# A minibinder against NrdH-redoxin

The binder covered a surface of actinomycete NrdH-redoxin where the start of a helix lies beside several loops, with exposed hydrophobic side chains in the middle and charged ones around the rim.

Target sequence: MAPREHRVTLVTRVGCHLCADAELLLRRLSSELGFGYEELDVDAEQDRRAEYSDRVPVILIDGKEHGYWRVEEARLRRALNR

Starting binder, 82 residues: MKKRKKKKKKKKKKKKLAKIFKELKEALEEYLEEAEAGGDDDDDVEDAAWLLEYARKYPEYEYDYHFIRIMRRILRRIRRKN

Here is the predicted structure of the unmutated complex.
Amino acid sequence: MAPREHRVTLVTRVGCHLCADAELLLRRLSSELGFGYEELDVDAEQDRRAEYSDRVPVILIDGKEHGYWRVEEARLRRALNR
Amino acid sequence: MKKRKKKKKKKKKKKKLAKIFKELKEALEEYLEEAEAGGDDDDDVEDAAWLLEYARKYPEYEYDYHFIRIMRRILRRIRRKN
């Protein structure tokens, strides 16, 4: 699939510096590669909190977990070309 | 008066976080030194090294509750192995 056909979701937390760094990188890559980008606040819902609480930032590609804590650009680019 | 009391409480909380951060940082540094001396190369060594490098680059993480929770989680995982 082409990168622009994917949707990348960042599960994030307000006041998380690590999350802010991930957001910056992902927004830049979205602008470059054209994939859809959205954010989910981990603290907005109880079940989301239970699933992701200590692992934010979590990166989902098309709803499936790709990675957490750090965004590895080369690995992400490879995933988006599949 | 309310402003003064709120500011003093925030400063006290900041001091507590800085102390906890310092203790966790020192524990992770100690672990990493011991692991390097023993030639260990596992995921815990990689995570500890990453956390310490990131913390060194971005001193504002001293007050980041989420980052401190990640440090604690990794340190607990390491100590469980021993």

In the starting model, the binder's second and fourth helices shared the target's Trp69. The second also reached the target's Leu18 and Arg70, and the fourth its Arg13, Cys16, Asp54 and Val56, while the third helix and the following loop lay against its His17. All structures and binding effects described here were computed, not measured. Each design was made from the best so far, the current lead, and compared with it.

## The fourth helix and the loop before it

Changing binder Asp64 to Glu and His66 to Ser left predicted binding about level with the current lead. Glu64 kept the aspartate's packing and hydrogen bonds with the target's His17. Ser66 only grazed the target's Gly15 and Cys16, whereas the histidine had packed against Cys16 and Val56 and hydrogen-bonded to Arg13 and the Val56 backbone. Those contacts seemed dispensable, at least in this pairing, but neither substitution was kept.

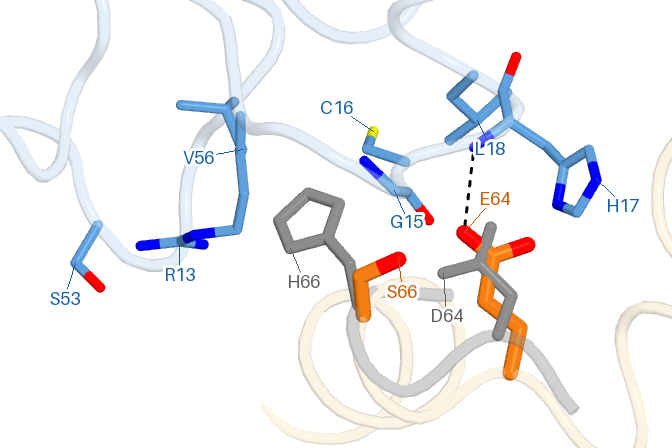
Binder Asp64 to Glu and His66 to Ser near target Arg13, Cys16, His17 and Val56, with old side chains gray, new ones orange and target residues blue. Only one of the repeated predictions is pictured each time, with dashes for its possible hydrogen bonds; a bond that most other predictions lack is treated as absent in the text.

Binder Arg73 to Gln registered as probably neutral for predicted affinity. The arginine had rested on the target's Asp54 and Trp69, and glutamine reached only Asp54. Binder Asp47 and Leu51 picked up contact with Trp69, perhaps compensating, and the lead stood.

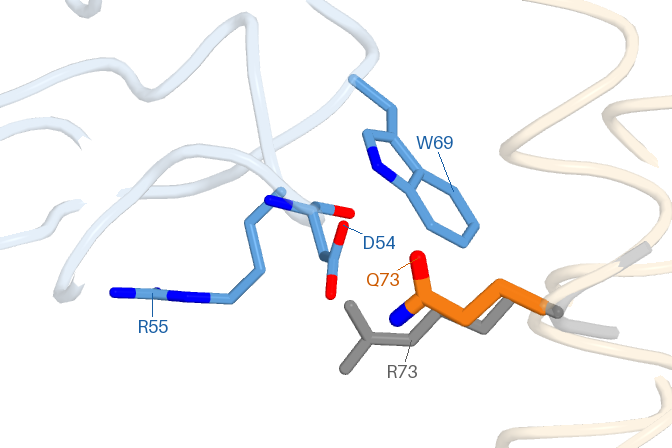
Binder Arg73 to Gln beside target Asp54, Arg55 and Trp69.

After binder Ile70 to Ala, the complex showed weaker predicted binding. Isoleucine had packed against the target's Trp69, and the variant could not be placed with confidence. A methyl group was probably too small to cover the indole.

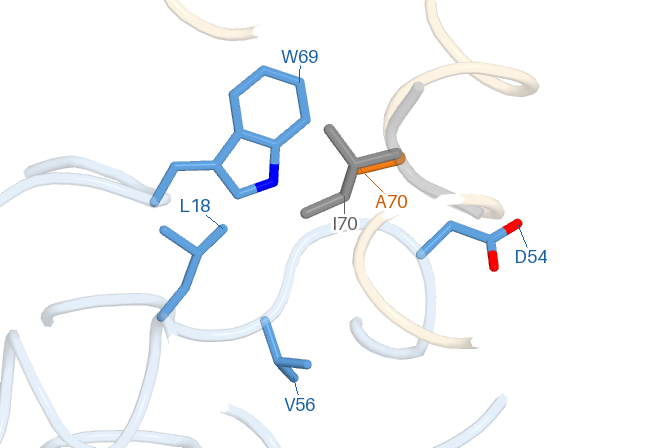
Binder Ile70 to Ala among target Leu18, Asp54, Val56 and Trp69.

## The second helix and the charged rim

The predicted outcome of binder Tyr54 to Phe was a loss. Tyrosine had lain against the target's Leu18, and with phenylalanine no reliable pose emerged. Only the hydroxyl had gone, which suggested that this position benefited from a polar tip.

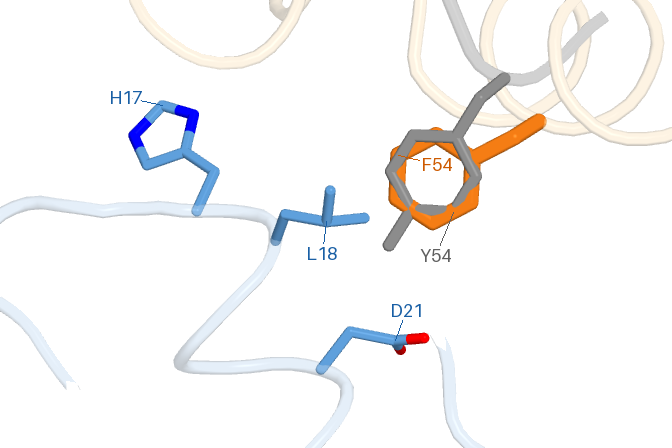
Binder Tyr54 to Phe near target His17, Leu18 and Asp21.

Binder Glu46 to Trp together with Arg69 to Lys looked neutral in the calculations and was not retained. Position 46 hardly reached the target's Arg70 with either side chain, and lysine preserved the arginine's salt bridge to the target's Asp54.

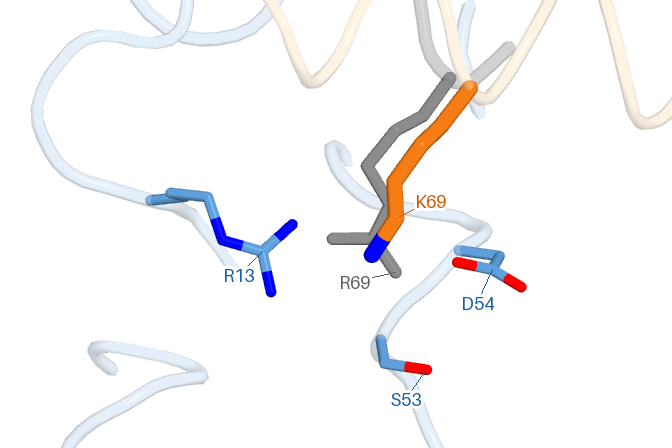
Binder Arg69 to Lys beside target Arg13, Ser53 and Asp54.

Following binder Trp50 to Phe, modelled binding improved, and this design became the current lead. Phenylalanine touched the same target residues as tryptophan: Leu18, Trp69 and Arg70. Binder Asp47 gained packing on Trp69, although binder Glu60 lost contact with the target's His17 and Tyr61 lost its hydrogen bonds to the target backbone. The smaller ring may have fitted more comfortably, but the contacts alone did not explain the gain.

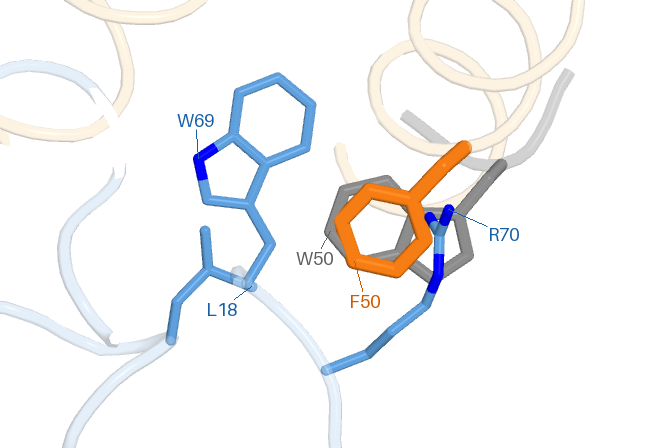
Binder Trp50 to Phe with target Leu18, Trp69 and Arg70.

Binder Tyr54 to Lys came out as a predicted gain and was carried forward. In the current lead, the tyrosine packed on the target's Leu18 and hydrogen-bonded to its Asp21. Lysine kept the packing and turned that hydrogen bond into a salt bridge, while binder Glu60 and Tyr61 added packing on the target's His17 and Leu18, respectively. A greasy stem with a charged end seemed well suited here, and phenylalanine had offered Asp21 no partner at all.

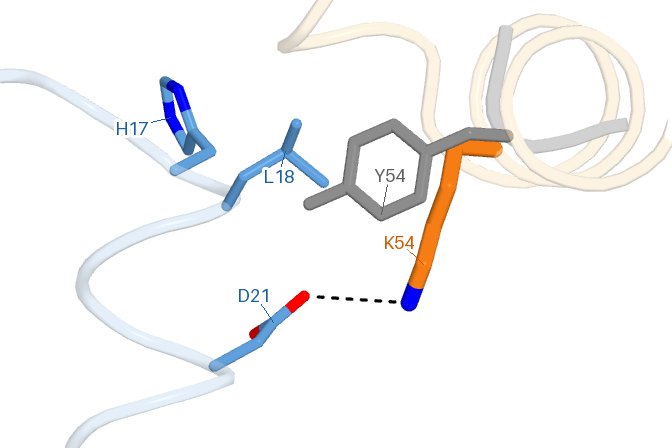
Binder Tyr54 to Lys near target His17, Leu18 and Asp21.

Binder Arg73 to His pointed to higher predicted affinity and also joined the lead. The arginine had by then formed a salt bridge with the target's Asp54 but no longer touched Trp69. Histidine gave up the bridge and packed against both residues. A compact ring beside the indole may have been worth more than an exposed ion pair.

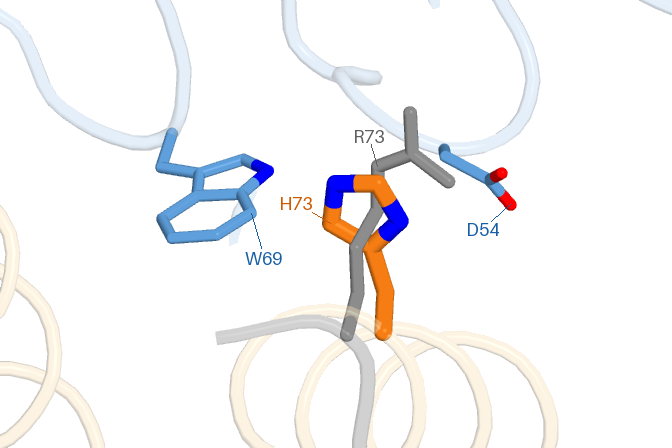
Binder Arg73 to His beside target Asp54 and Trp69.

## Around the target's His17 and the edges of the site

With binder Asp64 changed to Pro, predicted binding fell sharply. The aspartate had packed against the target's His17 and hydrogen-bonded to both its side chain and its backbone, and the variant had no dependable pose. Unlike glutamate, proline could not supply those side-chain bonds, and it may also have distorted the loop.

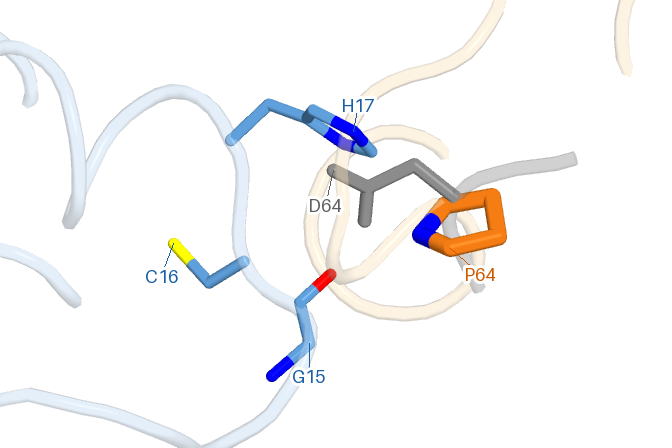
Binder Asp64 to Pro, laid onto the earlier design's pose, near target Gly15, Cys16 and His17.

Binder Glu60 to Asp was a wash in the predictions, so glutamate stayed. The shorter side chain withdrew almost entirely from the target's His17. That contact had come and gone in earlier designs and was probably peripheral.

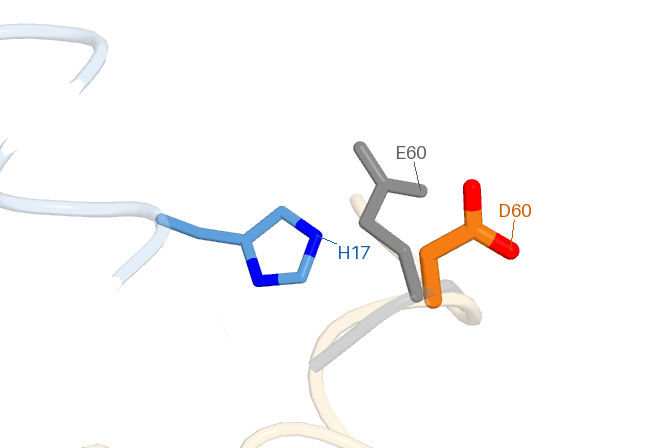
Binder Glu60 to Asp beside target His17.

Binder Glu46 to Arg appeared to do little to computed affinity and was not adopted. Both side chains merely brushed the target's Arg70, presumably too loosely for even a charge reversal to matter.

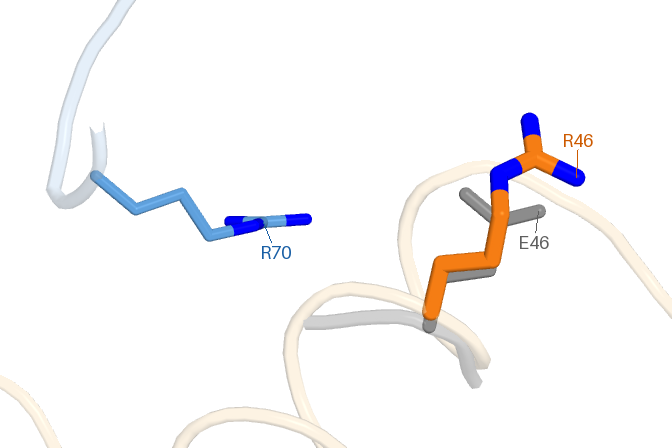
Binder Glu46 to Arg near target Arg70.

After binder Tyr61 to Glu, modelled binding was severely impaired. The tyrosine had covered the target's His17 and Leu18 and hydrogen-bonded to its Asp21, whereas glutamate made no stable contact. The pose shifted, bringing binder Tyr58 against His17 and drawing binder His73 and Ile74 away from the target's Asp54 and Trp69, respectively. Losing the ring and putting an acid near Asp21 could both have contributed.

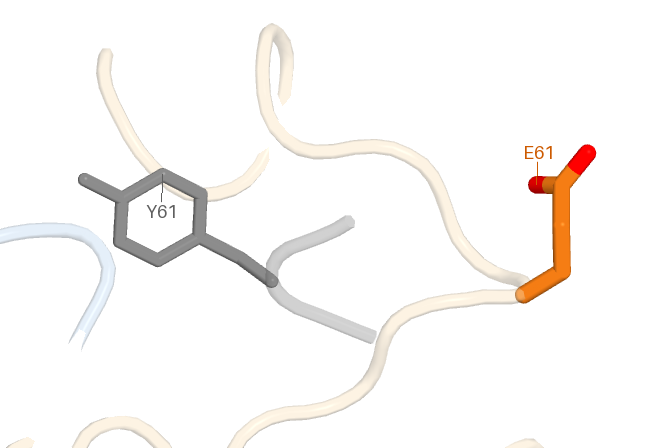
Binder Tyr61 to Glu, with the old binder laid onto the new pose and no target residue close enough to be drawn.

## Around the target's Trp69 and Leu18

Binder Leu51 to Tyr with Arg69 to Tyr gave a large predicted loss. Leucine had packed on the target's Trp69, which the bulkier tyrosine only skimmed. Binder Arg69, though close to the like charge of the target's Arg13, had packed on its Ser53 and formed a salt bridge with its Asp54; tyrosine simply rested on Asp54. Binder Asp47 and Phe50 also lost their hold on Trp69. Either substitution, or both, could have been responsible.

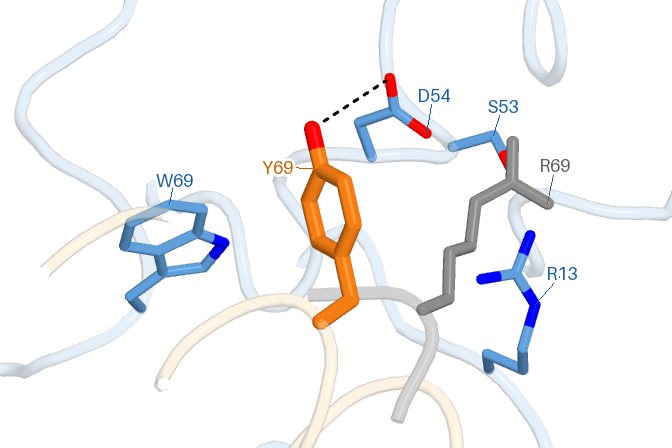
Binder Arg69 to Tyr among target Arg13, Ser53, Asp54 and Trp69.

Binder Asp47 to Glu read as no real change in predicted affinity, and aspartate stayed. Glutamate kept the hydrogen bond to the target's Tyr68 and the packing on Trp69, and added packing on Tyr68, but dropped the salt bridge to Arg70. The bridge from binder Lys54 to the target's Asp21 also lapsed, as did binder His73's contact with Trp69, so none of these seemed indispensable.

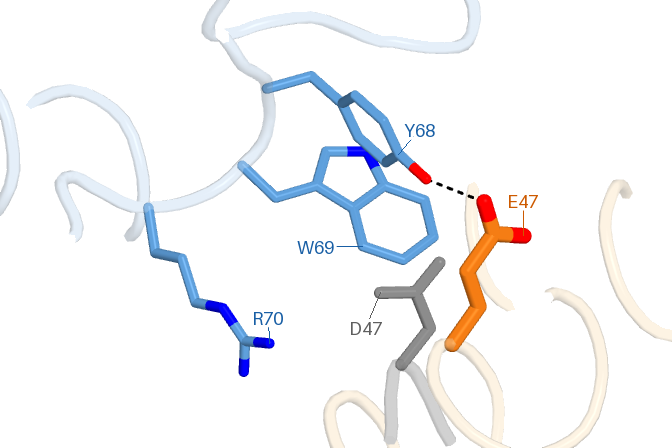
Binder Asp47 to Glu beside target Tyr68, Trp69 and Arg70.

Following binder Glu46 to Gln and Ile70 to Phe, the complex was predicted to bind far less well. Position 46 remained marginal. Phenylalanine reached beyond the isoleucine's partner, the target's Trp69, to its Leu18 and Arg70, while binder Asp47 and Phe50 lost contact with Trp69. The ring may have crowded out its neighbors, although it was never tested alone.

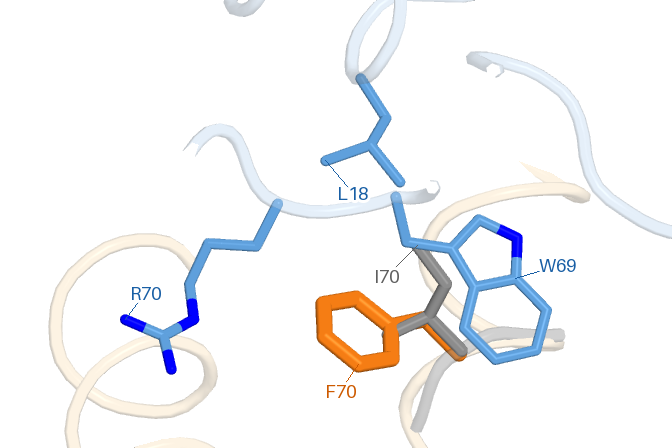
Binder Ile70 to Phe, with the old binder laid onto the new pose, near target Leu18, Trp69 and Arg70.

The computed result for binder Ile70 to Lys was a heavy loss. Lysine still touched the target's Trp69, added Leu18 and hydrogen-bonded to the Val56 backbone, but binder His66 lost its contacts with Val56 and Cys16. Since serine at 66 had been tolerated, burying a charge in hydrophobic surroundings seemed the likelier cause.

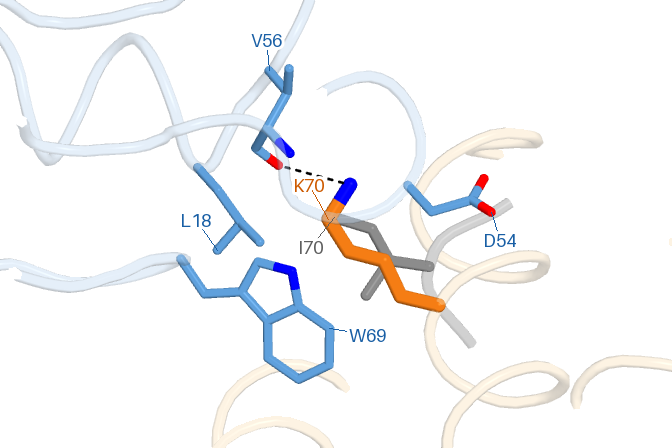
Binder Ile70 to Lys among target Leu18, Asp54, Val56 and Trp69.

Binder Phe67 to Glu signalled a steep drop in predicted affinity. The ring had packed against the target's Leu18, and the variant gave no trustworthy pose. A carboxylate was probably a poor partner for leucine and may also have upset the binder's own packing.

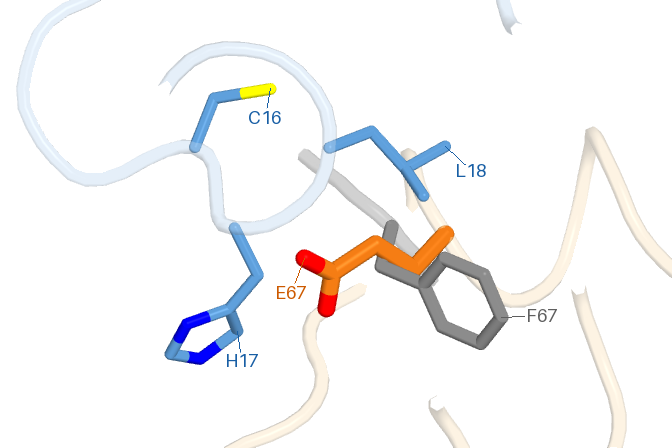
Binder Phe67 to Glu near target Cys16, His17 and Leu18.

With binder Glu46 to Lys and Ile70 to Leu, modelled binding improved, and both entered the lead. Lys46 stayed at the fringe of the target's Arg70. Leucine kept the packing on the target's Trp69 and extended it to Asp54, while binder Ile74 lost contact with Trp69. Leucine's different branching offered a plausible explanation, but neither substitution was tested separately.

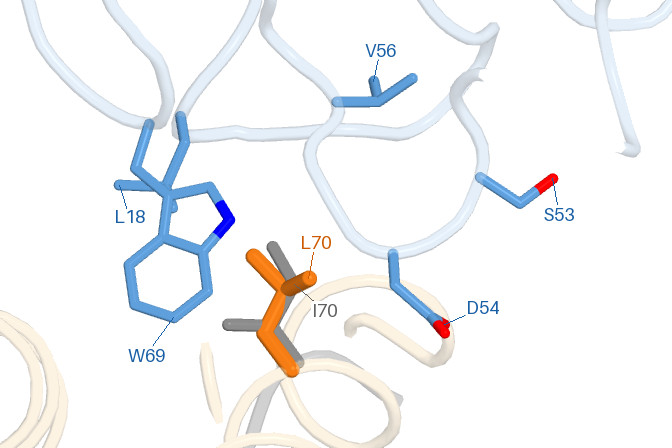
Binder Ile70 to Leu among target Leu18, Ser53, Asp54, Val56 and Trp69.

Binder Phe50 to Ala with Glu60 to Asp came out far behind the current lead in predicted binding. Alanine touched only the target's Arg70, abandoning Leu18 and Trp69, and Asp60 made no lasting contact where glutamate had met the target's His17. Binder Tyr61 also slipped off Leu18. Because Glu60 to Asp alone had been neutral in an earlier lead, the missing ring was the probable cause.

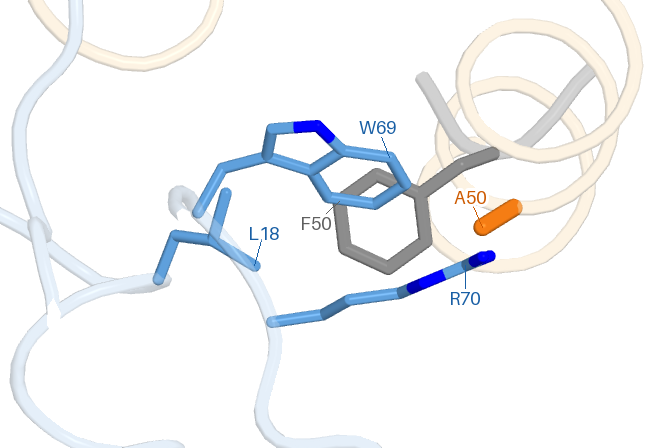
Binder Phe50 to Ala with target Leu18, Trp69 and Arg70.

## What the target's surface asks of a binder

The best design carried Glu46 to Lys, Trp50 to Phe, Tyr54 to Lys, Ile70 to Leu and Arg73 to His. It was predicted to bind far better than the starting design, with a confidently modelled interface.

Final sequence: MKKRKKKKKKKKKKKKLAKIFKELKEALEEYLEEAEAGGDDDDDVKDAAFLLEKARKYPEYEYDYHFIRLMRHILRRIRRKN

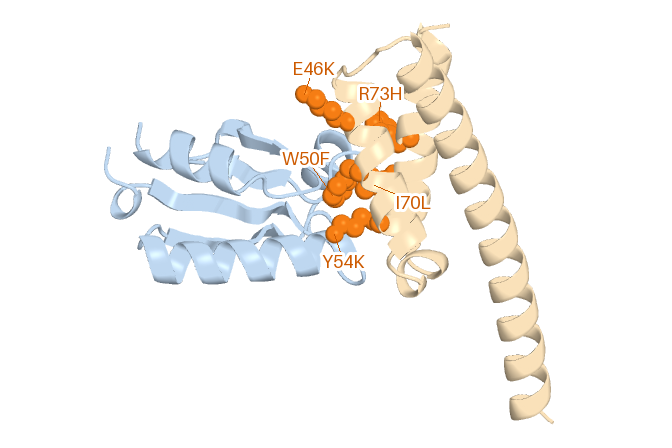
The final complex, with the target pale blue, the binder pale orange and side chains that differ from the start as orange spheres.

The predictions favored close hydrophobic coverage of the target's Leu18 and Trp69. On the binder, that meant phenylalanine at 50, aromatic rings at 61 and 67, and a medium-sized aliphatic residue at 70, with Leu51 and His73 also resting on Trp69.

Around that center, they favored binder Lys54 spanning the target's Leu18 and Asp21, and an acid at 64 to hydrogen-bond with the target's His17. They accepted either acid at binder 47, and arginine or lysine at 69, opposite the target's Asp54. Binder positions 46 and 60, and apparently 66, left more freedom.

The models argued against acids at binder 61 or 67, proline at 64, phenylalanine at 54, and alanine or lysine at 70. Alanine at 50, phenylalanine at 70 and tyrosines at 51 and 69 also looked unfavorable, though these were seen only in paired substitutions.